The binder covered a surface running from an exposed phenylalanine in a loop, across hydrophobic strand residues, to a proline-containing loop, with charged side chains around the rim. This surface belonged to a YbaK/aminoacyl-tRNA synthetase-associated domain-containing protein from the Patescibacteria group.

Target sequence: MSVSKKVLAYLDGKKVKYEVVPHRKVFTAYDLAQTLGEELNKIAKTLLVKVELPELKKSGKYYVVAVPASYRVDPAKIKKQLKAARVELAPERVFKQLGIEPGALSPFAGMHQLELLLDKTLLRTKKAIVRAGSLTESLRVAVKDLHKMEKAKVGVFGGKVAGLKLQVKVQKAKRKRGSGKGKKKGRKGKR

Starting minibinder, 64 residues: MSEDEKEDKKSLKRFIKIAKEELSPKQYKKFKKMMKKAKGKSARTKIYLILEFLDFNGVDIFYL

Here is the predicted structure of the unmutated complex.
């Protein structure tokens, strides 16, 4: 399955350069980084959040949030930056309303008439790898182009991940072999 | 069942186990509600819902 034609048309219409990066099926940025030989901080991850403002209690507004994959989206930081009353993960019904399959969310929020919250640490990366509706193809785009095309709000929206604890747990599950994962049969072993 | 689907189901079980082990009781209650609403969805769709939920709730899973 290739990158969404709708995403590519959006980028072409904005005259933004991109590179299609083919890879094996992966679900995590850790596996993508290993597969591509890339640093985790050069991969962006995205999340759809509902932000409730004090004066508009319960009506809420939806944002796409992009952070380096080495970070996690931090609701408390979003709350502070936007002076929000509450920040929540967007419910699945909103994805349906927007016509977005889970896992297909990209940082190109303008496609859905949404705003992008861009973590400032991602701007330290010249080009980032982003998901755009495919498990086997990603896009590489200049982060400055993403910032400009989306007129993104730049701020502190993520927290650095201590990482090691989860990596150890993933390693343990991998050693059980055949239990998870599907495994890397063949590959899991390693590449 | 295709090999691809078999891989997805194995990954789904792994991510559910991580959720059970890493989420607080309050967070896990919310997680279970989300999974109930996701009945009938493919394993792949469930994986993405879980990965987003885990990341948002401070479980460092490094999803895409």
């Amino acid at each position: 399955m290739s990158v969404s034609k709708k995403v590519l048309a959006y980028l072409d219409g904005k005259k933004v350069k991109y590179e299609v990066v083919p890879h094996r099926k992966v679900f995590t940025a850790y596996d993508l980084a290993q597969t591509l030989g890339e640093e985790l901080n050069k991969i962006a991850k995205t999340l759809l959040v509902k932000v409730e403002l004090p004066e508009l209690k319960k009506s809420g507004k939806y944002y796409v949030v992009a952070v380096p994959a080495s970070y996690r989206v931090d609701p408390a930081k979003i709350k502070k930056q936007l002076k929000a009353a509450r920040v929540e993960l967007a419910p699945e019904r909103v994805f349906k309303q927007l016509g977005i399959e889970p896992g297909a969310l990209s940082p190109f929020a303008g496609m859905h008439q949404l705003e992008l919250l861009l973590d400032k640490t991602l701007l330290r990366t010249k080009k980032a790898i982003v998901r755009a509706g495919s498990l086997t193809e990603s896009l590489r785009v200049a982060v400055k182009d993403l910032h400009k095309m989306e007129k993104a709000k730049v701020g502190v929206f993520g927290g650095k991940v201590a990482g090691l604890k989860l990596q150890v747990k993933v390693q343990k599950a991998k050693r059980k072999r055949g239990s998870g994962k599907g495994k890397k049969k063949g590959r899991k072993g390693k590449r | 069942m295709s090999e691809d689907e078999k891989e997805d189901k194995k990954s789904l079980k792994r991510f559910i186990k991580i959720a059970k082990e890493e989420l607080s009781p309050k967070q896990y209650k919310k997680f279970k509600k989300m999974m109930k609403k996701a009945k009938g969805k493919s394993a792949r769709t469930k994986i993405y819902l879980i990965l987003e939920f885990l990341d948002f709730n401070g479980v460092d899973i490094f999803y895409l």

The binder's third helix lay across target Phe27, Leu47, Leu89 and Pro102. Its first helix presented acidic side chains to target Lys25, and its C-terminal tail reached target Ala29 and Val161. All structures and binding changes described here were computed, and none was confirmed by measurement. Each design was compared with its parent sequence, the best one so far.

## Design 1: position 22

Tyrosine was put in place of Glu22, a first-helix residue that formed a salt bridge with target Lys169. The mutation left an equally good binder in the prediction and was not kept. The ring rested against target Leu166 and Lys169, perhaps making up for the lost charge pair.

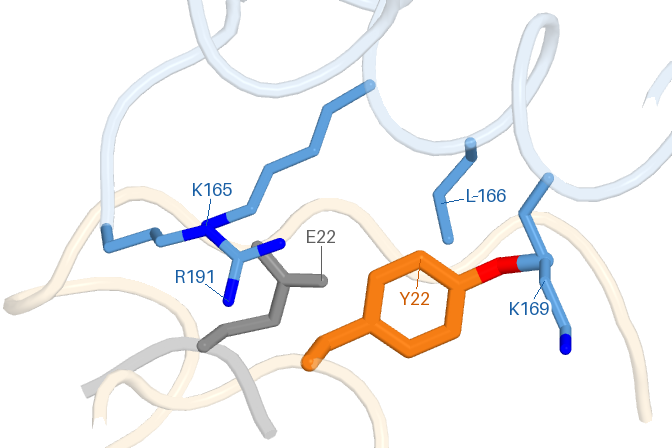
Tyrosine (orange) in place of Glu22 (gray), with target residues including Leu166 and Lys169 in blue. Throughout, dashed lines are the polar contacts of just the one model drawn; the discussion ignores those that don't recur across predictions.

## Design 2: position 62

In the tail, Phe62 touched target Val161 and shared a backbone hydrogen bond with target Ala29. With serine in its place, predicted binding rose sharply, and this became the parent sequence. Serine only grazed target Tyr30, Leu40, Ala69 and Ser70, but the binder shifted, bringing its Asp8 against target Phe27 and its Leu51 against target Thr28. Removing the ring may have let the helices settle better.

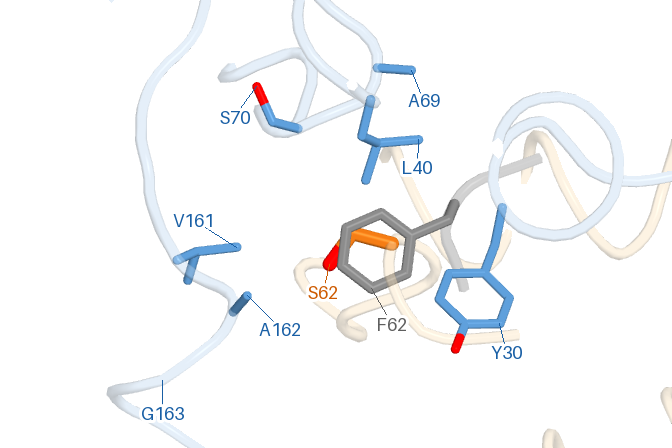
Serine in place of Phe62, with target Tyr30, Leu40, Ala69, Ser70 and Val161.

## Design 3: position 64

Glutamine was tried in place of the terminal Leu64, which brushed target Thr28, Tyr30 and Asp31. Due to this mutation, the modelled interaction was undermined, and leucine stayed. Glutamine found no lasting partner, and binder Asp55 lost its hydrogen bond to the backbone of target Val73. Even a light nonpolar contact may have helped to position the tail.

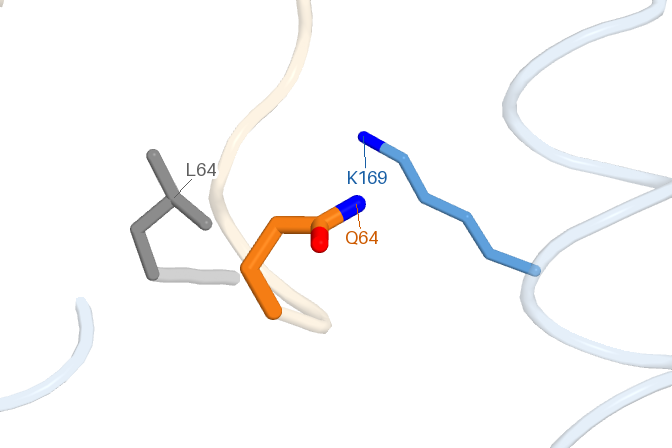
Glutamine in place of Leu64, with the old binder laid onto the new pose and target Lys169 drawn.

## Design 4: position 60

Next came isoleucine in place of Asp60, a tail residue with no stable target contact in this parent sequence. It worsened predicted binding and was dropped. Isoleucine reached target Val161 and Leu166, but the binder moved, its Asp8 leaving target Phe27 and its Asp55 losing the bond to target Val73. The new contacts probably did not repay those losses.

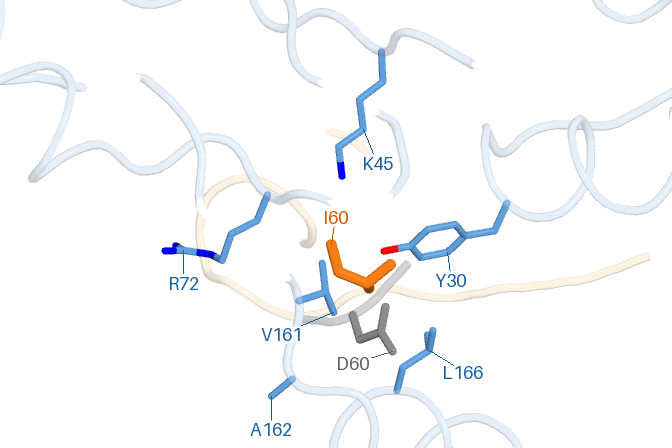
Isoleucine in place of Asp60, with target Arg72, Val161 and Leu166.

## Design 5: position 22

By now Glu22 had no persistent partner on the target. When isoleucine was introduced in its place, computed binding declined, so glutamate remained. Isoleucine only skimmed target Leu166, while binder Phe53 and Phe56 lost contact with target Leu89 and Val49, respectively. A beta-branched residue may have suited this helix less well than tyrosine had, although the parent sequences differed.

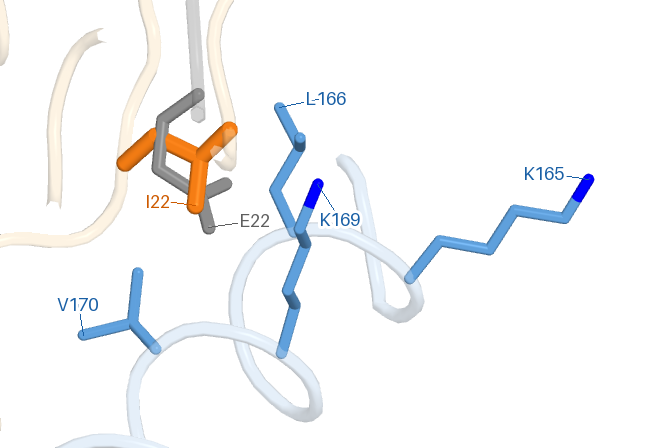
Isoleucine in place of Glu22, with target Leu166, Lys169 and Val170.

## Design 6: positions 11, 56 and 62

This design had arginine in place of Ser11, methionine in place of Phe56 and aspartate in place of Ser62. Ser11 had touched target Phe27, Ser62 had lain lightly by target Tyr30, and Phe56 had nestled among target Val49, Pro75, Val87, Glu88 and Leu89. The mutations left a far weaker predicted binder and were discarded. Arginine still met Phe27 and aspartate met Tyr30, while methionine reached target Leu47 but missed Val49 and Val87. Losing the ring was a plausible cause, though it was not tested alone.

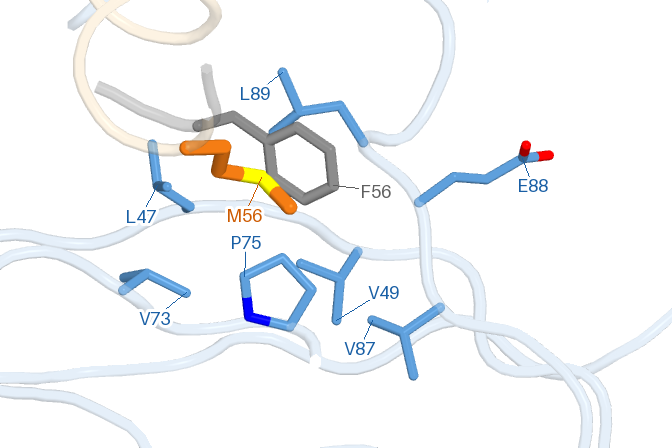
Methionine in place of Phe56, with target Leu47, Val49, Pro75, Val87 and Leu89.

## Design 7: position 60

Tyrosine was put in place of Asp60, which still lacked a regular partner. With it in place, predicted binding fell steeply, and the parent sequence stood. Tyrosine leaned on target Val161, but the binder shifted, its Asp8 and Tyr48 leaving target Phe27 and its Asp55 losing the bond to target Val73. As with isoleucine, a larger, less polar residue here seemed to draw the binder out of position.

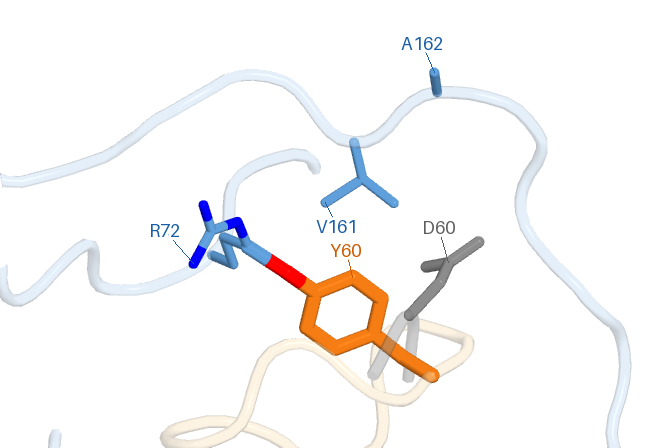
Tyrosine in place of Asp60, with target Arg72, Val161 and Ala162.

## Design 8: position 48

Glycine was tried in place of Tyr48, which stretched from the third helix to target Phe27, Pro102, Gly103 and Leu135. Due to this mutation, the modelled interaction was reinforced, and glycine was carried forward. It scarcely reached Pro102 and Gly103, yet binder Thr45 gained a hydrogen bond to target Glu101, and binder Leu51 and Glu52 met target Phe27 and Phe95, respectively. Despite its many contacts, the tyrosine may have propped the helix away from the surface.

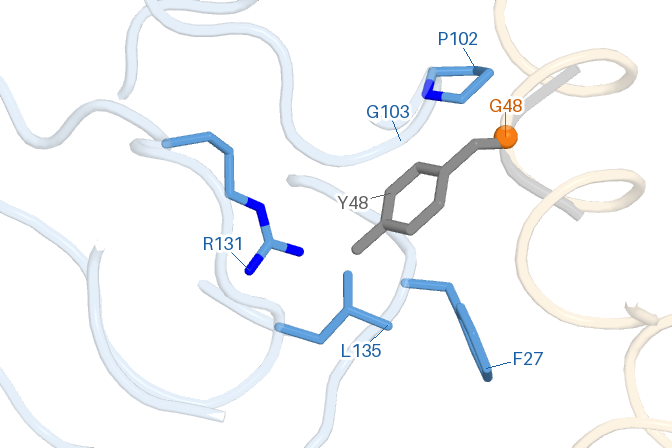
Glycine in place of Tyr48, with target Phe27, Pro102, Gly103 and Leu135.

## Design 9: positions 11, 52 and 63

Here histidine stood in place of Ser11, glutamine in place of Glu52 and leucine in place of Tyr63. Ser11 had touched target Phe27, Glu52 had lain against target Leu47, Leu89 and Phe95, and Tyr63 had grazed target Tyr30. The set improved predicted binding, and all three mutations were kept.

Histidine stayed on Phe27 and leucine settled against Tyr30. Glutamine retained its hydrophobic neighbours and added hydrogen bonds to the backbone of target Leu48 and Pro102. An amide is easier to bury than a carboxylate and can donate hydrogen bonds, which may explain the gain, but its contribution was not isolated.

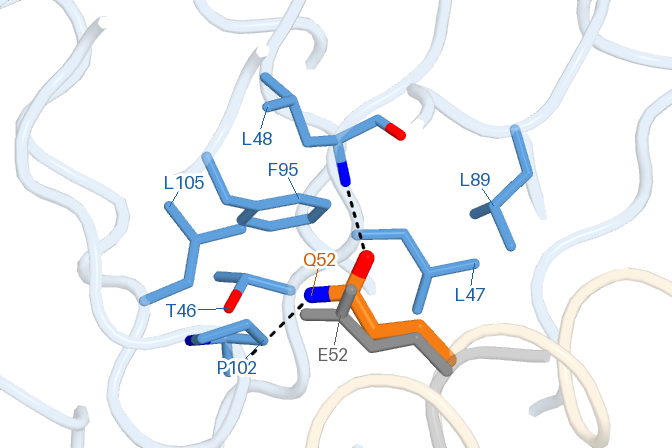
Glutamine in place of Glu52, with target Leu47, Leu48, Leu89, Phe95 and Pro102.

## Design 10: positions 4, 14 and 45

The mutations were glutamate in place of Asp4, lysine in place of Arg14 and serine in place of Thr45. Asp4 had paired with target Lys25, Arg14 had no firm contact, and Thr45 had hydrogen-bonded to target Glu101 beside Pro102. When they were introduced, computed binding held steady, and they were not adopted. Each replacement preserved the chemistry and contacts of the original.

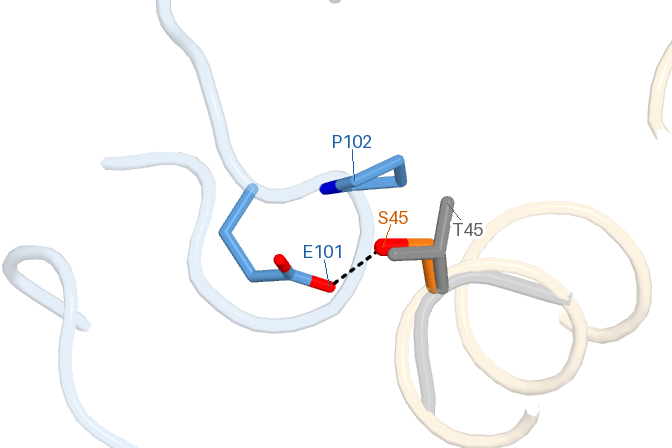
Serine in place of Thr45, with target Glu101 and Pro102.

## Design 11: position 37

Asparagine was put in place of Lys37, a second-helix residue just within reach of target Glu92. This left the binder about as good in the prediction, and lysine stayed. Asparagine hydrogen-bonded to Glu92, but such a bond may gain little when it competes with water.

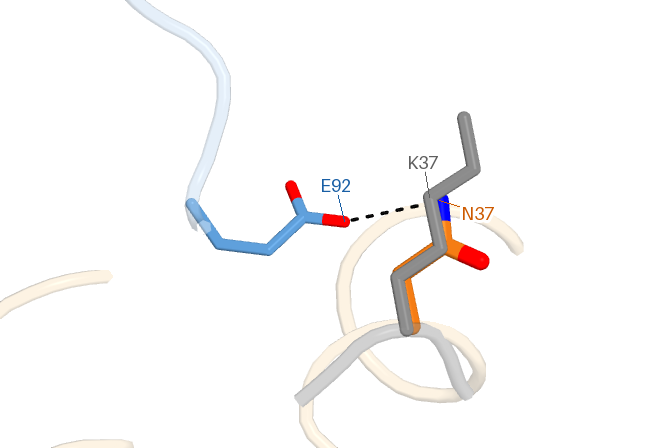
Asparagine in place of Lys37, with target Glu92.

## Design 12: positions 18, 44 and 55

This design combined valine in place of Ile18, glutamine in place of Arg44 and glutamate in place of Asp55. Ile18 had no lasting target contact, Arg44 had touched target Leu135 near the like-charged Lys25, and Asp55 had bonded to target Lys45 and Val73. With these in place, predicted binding stayed level, and none was kept. Glutamate preserved those bonds and glutamine hydrogen-bonded to Lys25, but lost backbone bonds from binder Thr45 and Leu64 may have offset any benefit.

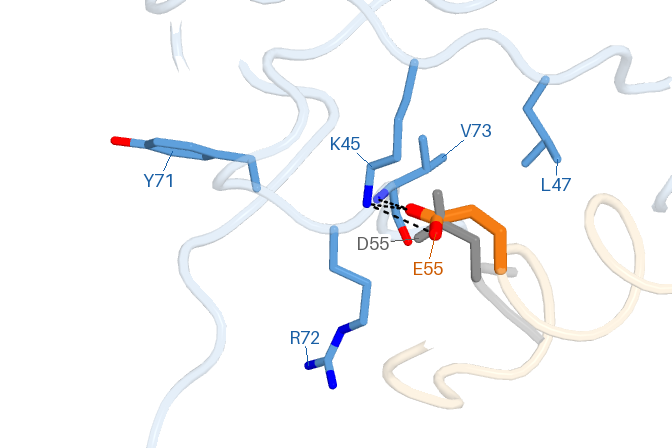
Glutamate in place of Asp55, with target Lys45, Leu47, Arg72 and Val73.

## Design 13: position 18

Valine was tried alone in place of Ile18, which made no regular contact with the target. The modelled interaction was undisturbed, and isoleucine remained. Valine found no partner either, which probably explained the result.

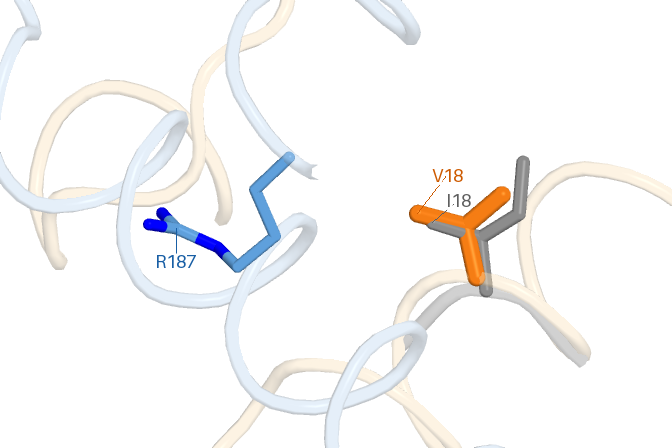
Valine in place of Ile18, with target Arg187.

## Design 14: positions 18, 22 and 37

Valine in place of Ile18 was joined by glutamine in place of Glu22 and asparagine in place of Lys37. Of the old residues, only Lys37 had even a light hold on the target, at Glu92. The combination left predicted binding alone and was set aside. Asparagine rested on Glu92, the other two stayed free, and binder Leu63 left target Tyr30 at no apparent net cost.

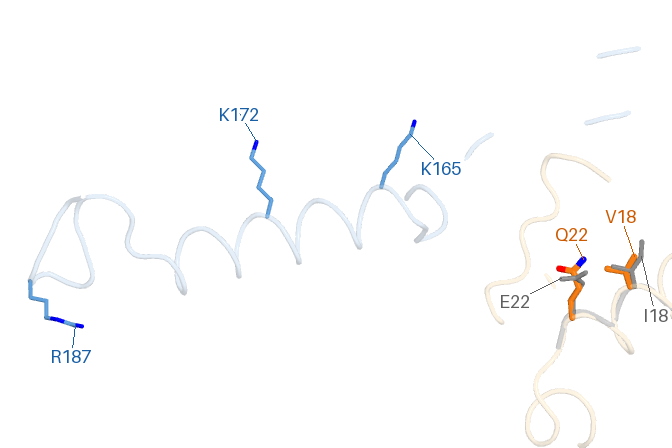
Glutamine in place of Glu22 and valine in place of Ile18, with target Lys165, Lys172 and Arg187.

## Design 15: positions 45, 49 and 61

Serine went in place of Thr45, phenylalanine in place of Leu49 and valine in place of Ile61. Thr45 had bonded to target Glu101, Leu49 had covered target Glu92, Phe95 and Pro102, and Ile61 had touched target Lys45. When these entered the parent sequence, computed binding held steady, and they were not retained. Serine and phenylalanine kept the same partners, while valine loosened from Lys45. Position 49 apparently had room for a ring.

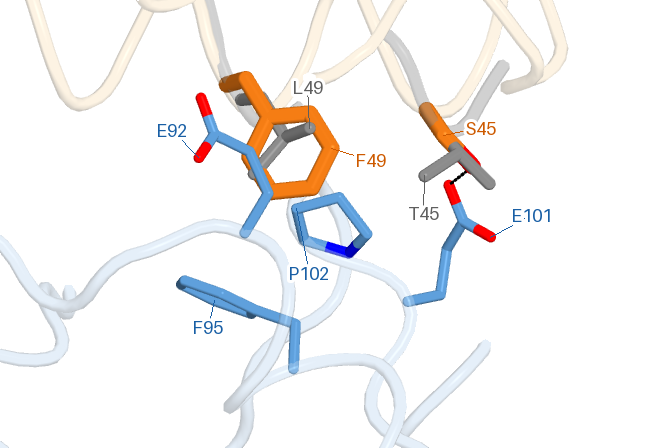
Phenylalanine in place of Leu49 and serine in place of Thr45, with target Glu92, Phe95, Glu101 and Pro102.

## Design 16: position 44

Glutamine was tried alone in place of Arg44, which lay against target Leu135 and near target Lys25. It left an equally good predicted binder and was not kept. Glutamine hydrogen-bonded to Lys25 and touched target Phe27 and Leu135, so the neighbouring positive charges had probably cost little.

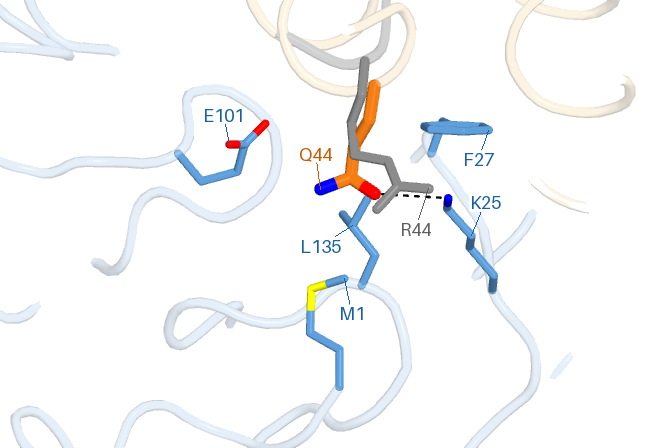
Glutamine in place of Arg44, with target Lys25, Phe27 and Leu135.

## What the predictions favored

Design 9 was the best overall, with predicted binding far above that of the start. It carried histidine in place of Ser11, glycine in place of Tyr48, glutamine in place of Glu52, serine in place of Phe62 and leucine in place of Tyr63.

Final sequence: MSEDEKEDKKHLKRFIKIAKEELSPKQYKKFKKMMKKAKGKSARTKIGLILQFLDFNGVDISLL

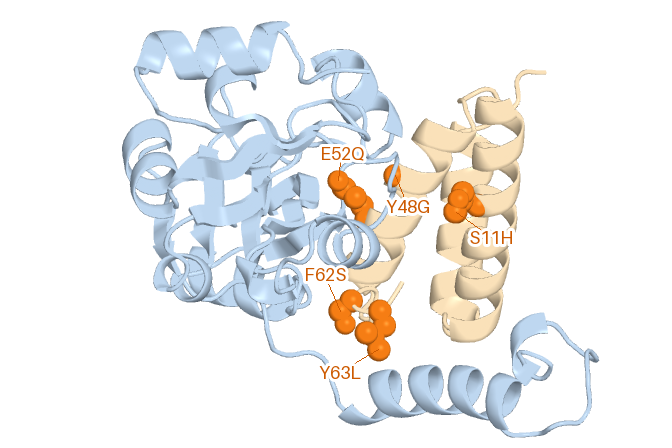
The final complex, with the target pale blue, the binder pale orange and side chains that differ from the start as orange spheres.

The predictions favored an interface carried by the binder's third helix. Hydrophobic residues at 47 and 51 covered target Phe27, one at 49 met target Phe95 and Pro102, and aromatic rings at 53 and 56 lay around target Leu89. Among these sat a hydroxyl at 45 for target Glu101, a neutral amide at 52 for the target backbone and an acid at 55 for target Lys45. In the first helix, acids at 4, 7 and 8 faced target Lys25.

The clearest single gains in predicted binding came from small residues, glycine at 48 and serine at 62. The predictions argued against bulky hydrophobic residues at 60, isoleucine at 22, glutamine at 64 and, less certainly, giving up the ring at 56.